# Designing a minibinder for a HepT-like domain

The surface this binder covers is mostly helical. A hydrophobic strip runs through the target's valines, leucines, isoleucines and phenylalanines, bordered by charged and polar side chains. The target is a HepT-like domain-containing protein from Cyanophyceae, and the 84-residue minibinder meets it with helices 3 and 4.

Target: MKIVLDQIDSIPEIASSPALASYINDFYKGCERISEVVAVTLDESLPQGKNWHQLLLNQVANTGDDRPPLWSQSLFLELDQYRKFRHLVLHTYSVDLDAKRVQELAYNLEPVFLKIKEDIVIFNAWLADASFQE

Starting binder: DDDDFSEEDFEEALEALRHGDPEQFLRMMDSDEDGEYLEAIIRYLRRLGRENKGAFARLLALLLLALLERAEDDARRARRRRRR

In silico complex, binder last:
């Protein structure tokens, strides 16, 4: 399977690394917005300080007082890689985008998104059960 | 039009979201550069959570699906923009 995927993966063309990085950043920004909504509406708490992006992802990946984790542990590990990349791009002025790293993250976007979709479906099933109990 | 936030437009988009049609809501979010509409929906959800937990849970689930659809569009664009 992995060897077939490597052969099928024509490697994202050498599209400009800034363009791919921009799509990767927009993708993660969308995931982070979902995390923010869950933290504010269910936990009624957002982390603060310069590490708040990391703390937010950790917060929603853990069990809350009255909610299951938003993100499974395996998905959390993947999302953390995108969070680190976005932080690097946005907060360091000397980033010479590593084209190989950009391509790896872009290659993994589809499998990571499928995990996101699965975890949202599970989380929404929990929301539906909670509304029936009330 | 120079009015960035309209309570009437927000309420229409919110009703569209409730009926499972996120397209109008997502269009409102596309024009929401300052995040005013997202802030409004979050404030509404927090009030709703205190008043009607069933409605809160349903609306939150629909909002998460709408935001997921937005993220999916970005992921698809990254895969398809190898060349133009």
């Amino acid at each position: 399977m992995k060897i077939v995927l490597d052969q099928i993966d024509s490697i994202p063309e050498i599209a400009s690394s800034p363009a791919l990085a921009s799509y990767i950043n927009d993708f993660y920004k969308g995931c982070e917005r979902i995390s923010e909504v869950v933290a504010v509406t269910l936990d009624e708490s957002l982390p603060q300080g310069k590490n708040w992006h990391q703390l937010l992802l950790n917060q929603v990946a853990n069990t809350g007082d009255d909610r299951p984790p938003l993100w499974s542990q395996s998905l959390f590990l993947e999302l953390d890689q995108y969070r680190k990349f976005r932080h690097l791009v946005l907060h360091t002025y000397s980033v010479d985008l590593d084209a190989k790293r950009v391509q790896e993250l872009a290659y993994n976007l589809e499998p990571v998104f499928l995990k996101i979709k699965e975890d949202i479906v599970i989380f929404n099933a929990w929301l539906a059960d909670a509304s029936f109990q009330e | 039009d120079d009015d960035d936030f309209s309570e009437e437009d927000f309420e229409e988009a919110l009703e569209a979201l409730r009926h499972g049609d996120p397209e109008q809501f997502l269009r409102m979010m596309d024009s929401d550069e300052d995040g005013e509409y997202l802030e409004a929906i979050i404030r509404y959800l927090r009030r709703l959570g205190r008043e009607n937990k069933g409605a809160f849970a349903r609306l939150l689930a629909l909002l998460l699906l709408a935001l997921l659809e937005r993220a999916e569009d970005d992921a698809r664009r990254a895969r398809r923009r190898r060349r133009r």

All structures and binding outcomes here are predicted from modeled complexes, not measured. Each round alters the reference, meaning the best design so far.

## The central strip and its edges

Round 1 makes A61E. The binder's Ala61 rests against the target's Asn124 and forms a backbone hydrogen bond with it. The prediction is that this variant binds worse. Glu61 only grazes Asn124, and the pose shifts, taking binder Leu60 off target Leu42 and Leu127. The site probably lacks room for a long, charged side chain.

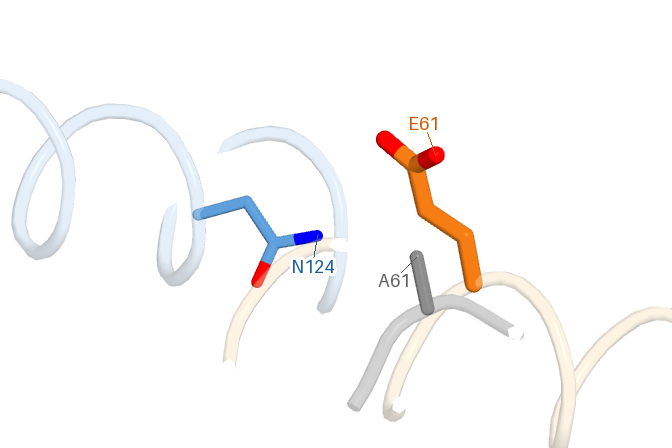
A61E near target Asn124, with the old binder overlaid on the new pose, the old side chain gray, the new one orange and target residues blue. Only one of the repeated predictions is pictured each time, with dashes for its possible hydrogen bonds; the description keeps to bonds found in a majority of the models.

Round 2 tries R46F on helix 3, where arginine lies against target Val40. In the model, this binder should bind less avidly than the reference. Phe46 keeps Val40 and adds Thr41 and Glu44. An aromatic ring may suit this partly polar edge poorly, though the contacts alone do not explain the loss.

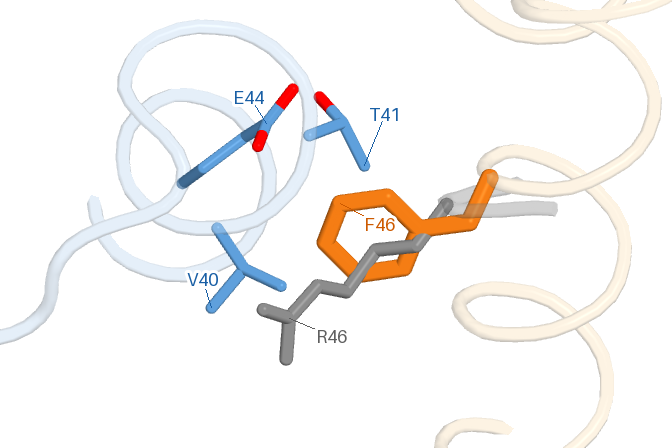
R46F with target Val40, Thr41 and Glu44.

Round 3 makes L64F, replacing a leucine seated on target Val37, Val38 and Phe123. Our model suggests that this hinders recognition. The ring retains those partners and also reaches Ile34 and Ile120. It may crowd a site that leucine already fills, since touching more residues need not mean fitting better.

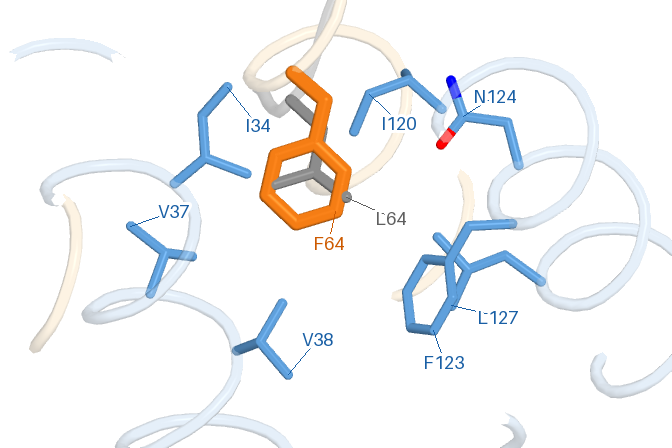
L64F among target Ile34, Val37, Val38, Ile120 and Phe123.

Round 4 tests A57Y, where alanine touches target Leu127. Predicted binding is on par with the reference. Tyr57 extends to Ala130, Ser131 and Glu134, so there appears to be room for a ring, but the change is not kept.

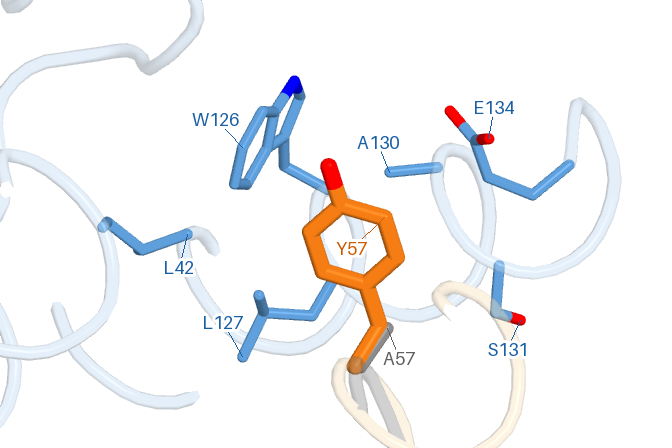
A57Y with target Leu127, Ala130, Ser131 and Glu134.

Round 5 makes L38F, at a leucine lying against target Arg33. The change is expected to raise affinity. Phe38 keeps Arg33 and adds Val37, plausibly because a flat ring can lie along the arginine while covering the edge of the hydrophobic strip. This design becomes the reference.

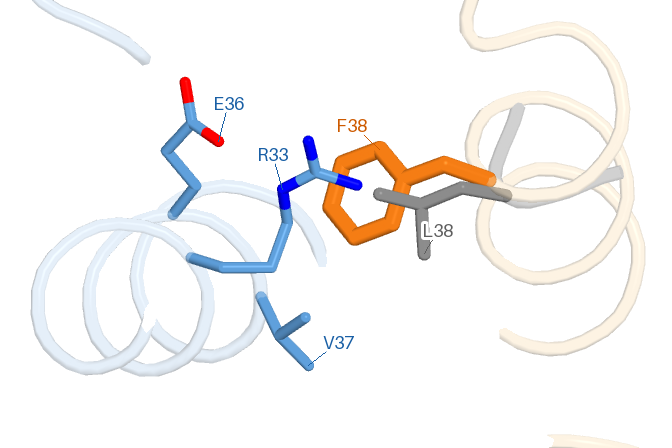
L38F beside target Arg33, Glu36 and Val37.

## Along helix 4 and the polar margins

Round 6 combines L63V, L65I, A78R and R82A. In the reference, Leu63 contacts target Val37, Leu65 brushes Ile120 and Asn124, Ala78 meets Tyr23, and Arg82 meets Tyr107. The variant is predicted to bind about the same. Val63 loses steady contact and Ala82 only skims Ala19, while Ile65 settles on Ile120 and Arg78 adds a salt bridge to Asp26. Gains and losses may cancel, and the reference stays.

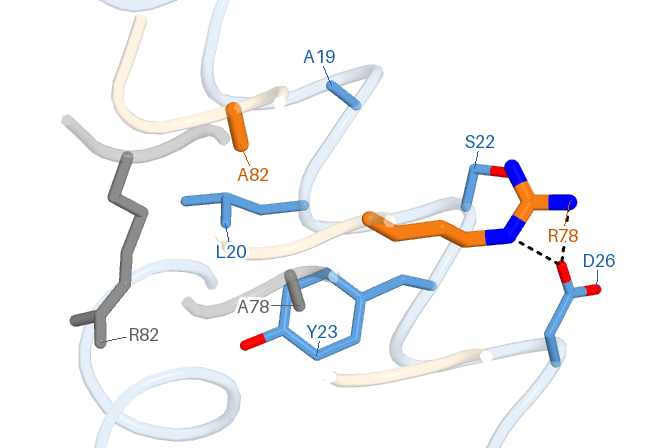
A78R and R82A near target Ala19, Tyr23 and Asp26, with the old binder overlaid on the new pose.

Round 7 tries L68V, shortening a leucine that meets target Phe113, Lys117 and Ile120. By prediction, this binder should bind as avidly as the reference. Valine gives up Lys117 but holds Phe113 and Ile120, which may be the partners that matter. Leucine is retained.

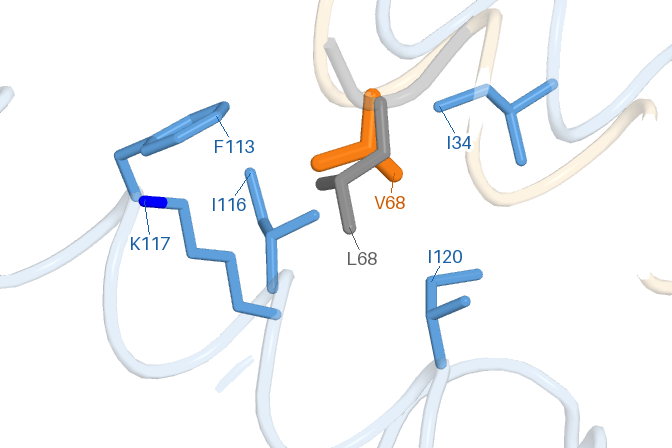
L68V with target Phe113, Lys117 and Ile120.

Round 8 joins L68V to R46A, N52D and R81N. Leu68 starts as before, Arg46 now just brushes target Val40 and Glu44, loop residue Asn52 has no steady partner, and Arg81 stacks against and hydrogen-bonds to Tyr23. Our model suggests that the set hinders recognition. Val68 again holds Phe113 and Ile120, but the other new residues make no lasting contact, and binder Leu64 and Leu67 lose target Val38 and Arg33, respectively. Since L68V alone is tolerated, losing Arg81's hold on Tyr23 is a plausible, unproven cause.

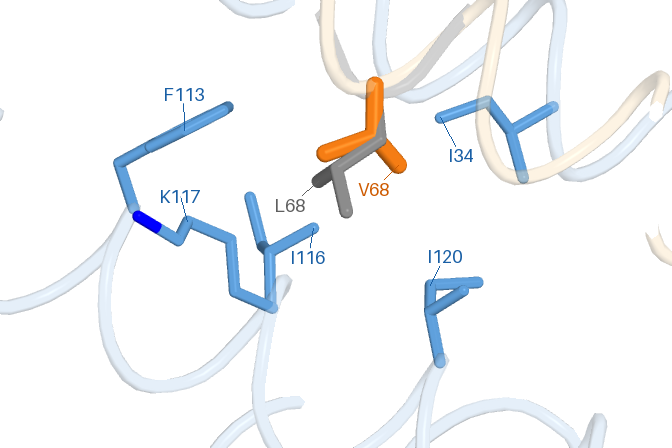
L68V, one change in this set, with target Phe113, Lys117 and Ile120.

Round 9 makes R84N at the binder's tip, which grazes target Pro12 and Glu13. Computed binding is level with the reference, which stays. Asn84 has no steady partner, suggesting that the tip contributes little.

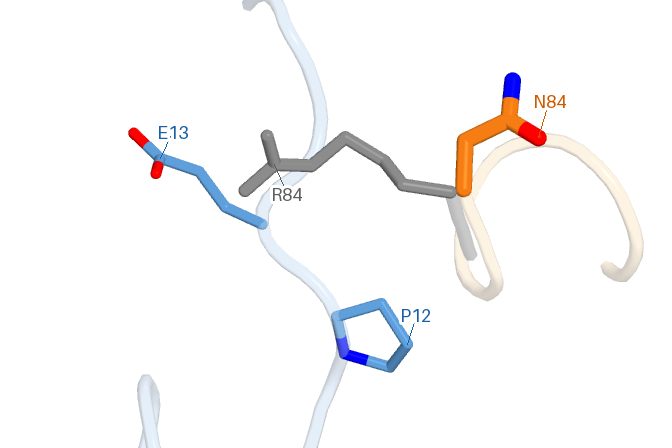
R84N near target Pro12 and Glu13.

Round 10 tests R46Q, at the arginine lightly touching target Val40 and Glu44. This is expected to leave affinity intact. Gln46 still skims Val40, so the positive charge seems dispensable. The reference is unchanged.

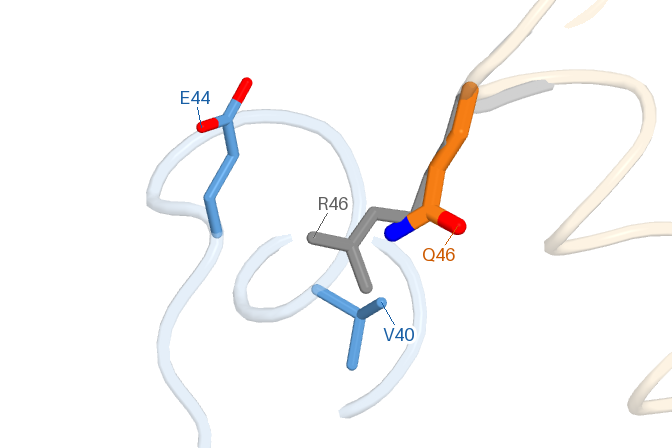
R46Q near target Val40 and Glu44.

Round 11 makes D74Q. Binder Asp74 lies against target Asp26 and Phe27, putting two negative charges close together. The variant is predicted to bind about the same and is not kept. Glutamine preserves both contacts without the charge, so any repulsion is probably mild.

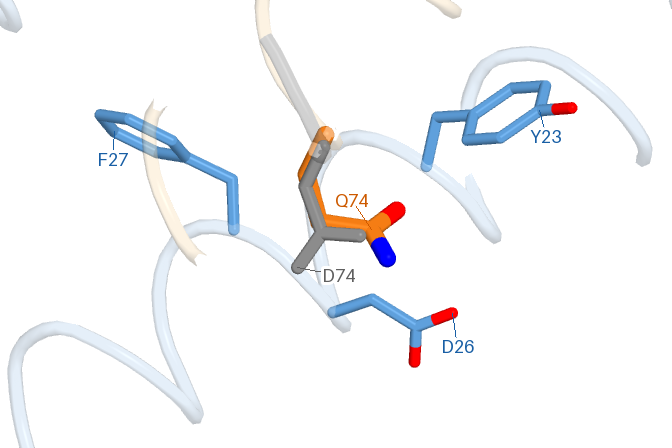
D74Q with target Tyr23, Asp26 and Phe27.

## The target's C-terminal end and the flanking sites

Round 12 combines I42T, G54R, A57Y and R58N. Ile42 sits on target Val37 and Val40, Gly54 makes a backbone hydrogen bond to Glu134, Ala57 touches Leu127, and Arg58 has no steady partner. In the model, this binder should bind more avidly, and it becomes the reference.

Thr42 now meets Val40 and Thr41, while Arg54 grazes Ser131, Phe132 and Glu134. Tyr57 spans Leu127, Ala130, Ser131 and Glu134, and Asn58 hydrogen-bonds to Ser131. Fuller coverage of the target's C-terminal end may explain the gain. However, A57Y alone was neutral in round 4, and no single change can be credited.

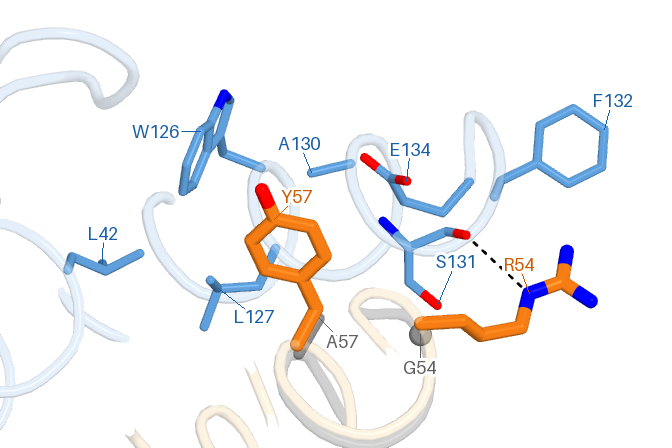
A57Y and G54R near target Leu127, Ala130, Ser131, Phe132 and Glu134.

Round 13 repeats D74Q in the new reference, where Asp74 only brushes target Asp26. Our model suggests that recognition is unaffected. Gln74 rests on Asp26 and Phe27, again without apparent benefit, and is not adopted.

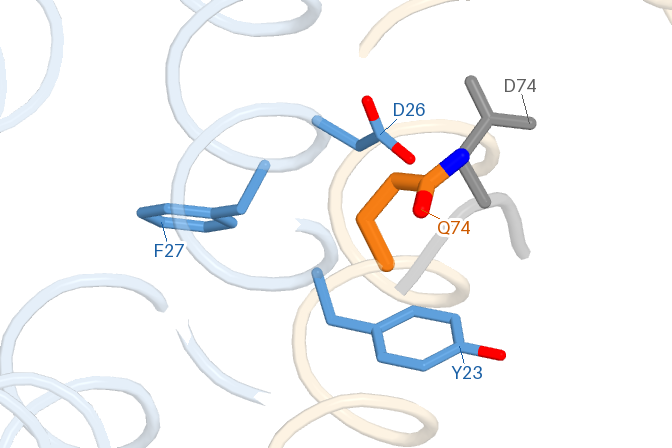
D74Q in the new background, with target Tyr23, Asp26 and Phe27.

Round 14 makes F38G, R46Y, K53M and L65Y. Phe38 covers target Arg33, Glu36 and Val37, Arg46 meets Val40 and Glu44, Lys53 touches Glu134, and Leu65 skims Ile120 and Asn124. Predicted binding is far looser than the reference. The model finds no reliable arrangement, so new contacts cannot be read. Glycine removes a useful ring and tends to destabilize helices, making it one suspect among several.

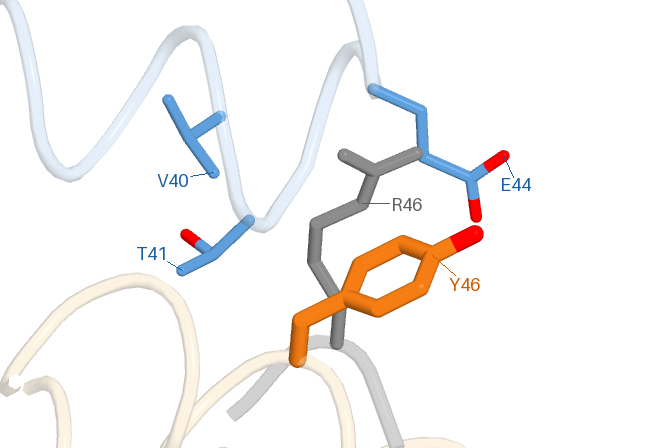
R46Y, one change in this set, with target Val40, Thr41 and Glu44.

Round 15 combines F38L, L60R, L68N and R79L. Phe38 starts as before, Leu60 sits on target Leu42 and Leu127, Leu68 meets Phe113, Lys117 and Ile120, and Arg79 brushes Met1, Val4 and Tyr23. The set is expected to lower affinity sharply. Again, no trustworthy complex emerges. Placing arginine and asparagine against hydrophobic surface is probably costly, and the return to Leu38 undoes an earlier gain.

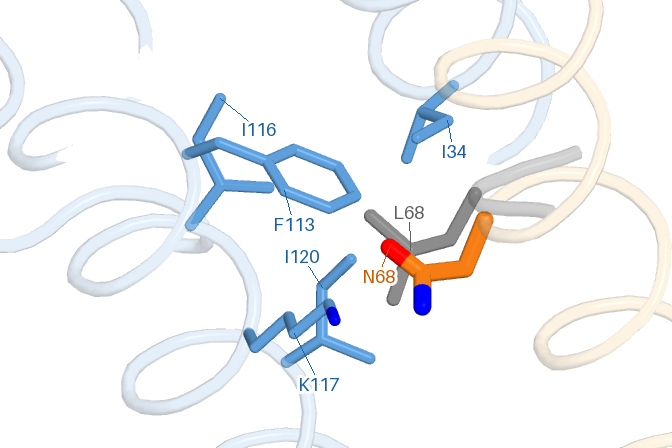
L68N, one change in this set, with target Phe113, Lys117 and Ile120.

Round 16 tries R84Q, at an arginine that now has no steady partner. The variant is predicted to bind about the same. Gln84 merely grazes target Pro12, again suggesting an unimportant tip, and the reference stays.

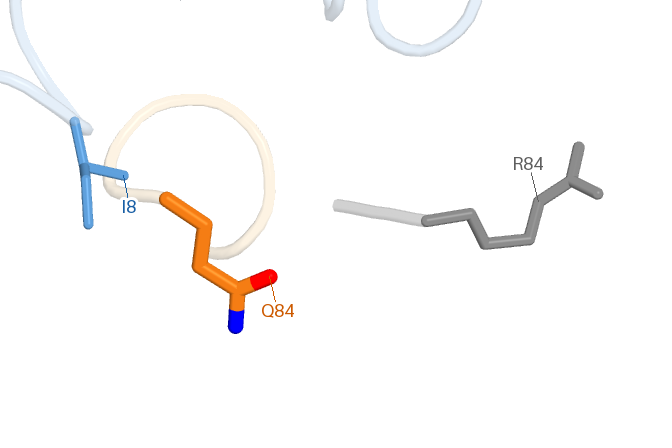
R84Q with target Ile8, with the old binder overlaid on the new pose.

Round 17 makes R46E, R54Q, L65A and A78L. Arg46 meets target Val40 and Glu44, and Ala78 meets Tyr23. Arg54 lightly touches Ser131, Phe132 and Glu134, as Leu65 does Ile120 and Asn124. By prediction, this binder should bind far less avidly than the reference.

Glu46 only skims Val40 and Ala65 skims Asn124, while Gln54 rests on Ser131 and Leu78 adds Leu109. Binder Asn58 loses its hydrogen bond to Ser131, and Tyr57 loses Glu134. That loosening, or a new negative charge near Glu44, could contribute, but the causes cannot be separated.

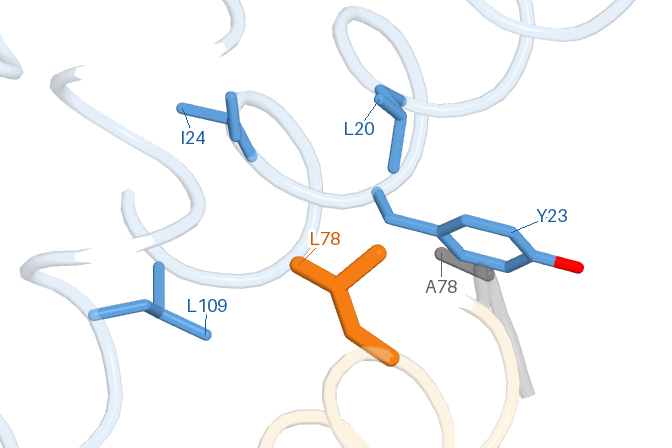
A78L near target Leu20, Tyr23, Ile24 and Leu109, with the old binder overlaid on the new pose.

Round 18 tests R50H, at a helix 3 arginine with no steady partner. Our model suggests that recognition is unaffected, and the change is not kept. His50 hydrogen-bonds to target Glu44, but a bond at the margin may do little more than replace one with water.

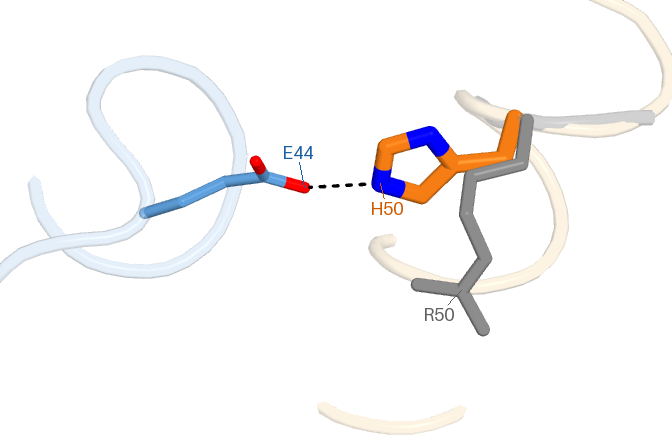
R50H beside target Glu44.

## The interface as a whole

The best design is the round 12 binder, carrying L38F, I42T, G54R, A57Y and R58N. It is predicted to bind better than the start, with a confidently modeled interface.

Final binder: DDDDFSEEDFEEALEALRHGDPEQFLRMMDSDEDGEYFEAITRYLRRLGRENKRAFYNLLALLLLALLERAEDDARRARRRRRR

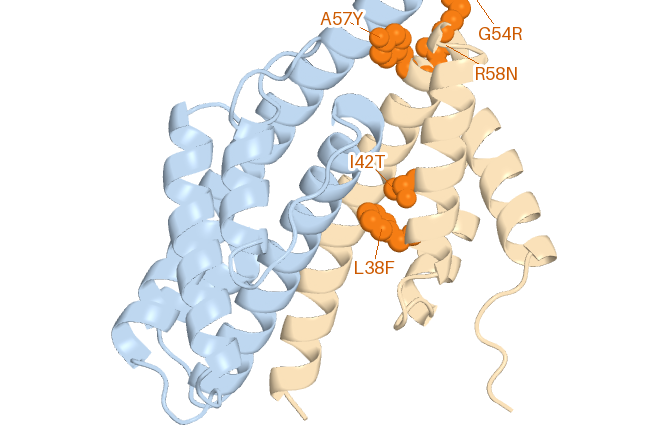
The final complex, with the target pale blue, the binder pale orange and side chains that differ from the start as orange spheres.

The predictions favor a hydrophobic face on binder helix 4, with Phe56, Leu60, Leu63, Leu64, Leu67 and Leu68 covering the target's central strip. Size matters there: alanine is preferred to glutamate at 61 and leucine to phenylalanine at 64, while 68 accepts valine. On helix 3, they favor phenylalanine at 38, against target Arg33 and Val37.

Near the target's C-terminus, they favor binder Tyr57 and Asn58 around Ser131, as a set with Thr42 and Arg54. Binder position 46 accepts arginine or glutamine, and the substitutions tried at 50, 74 and 84 make little difference. The predictions argue against a ring at 46, and, less directly, against glycine at 38, polar side chains at 60 and 68, and stripping contacts from target Tyr23.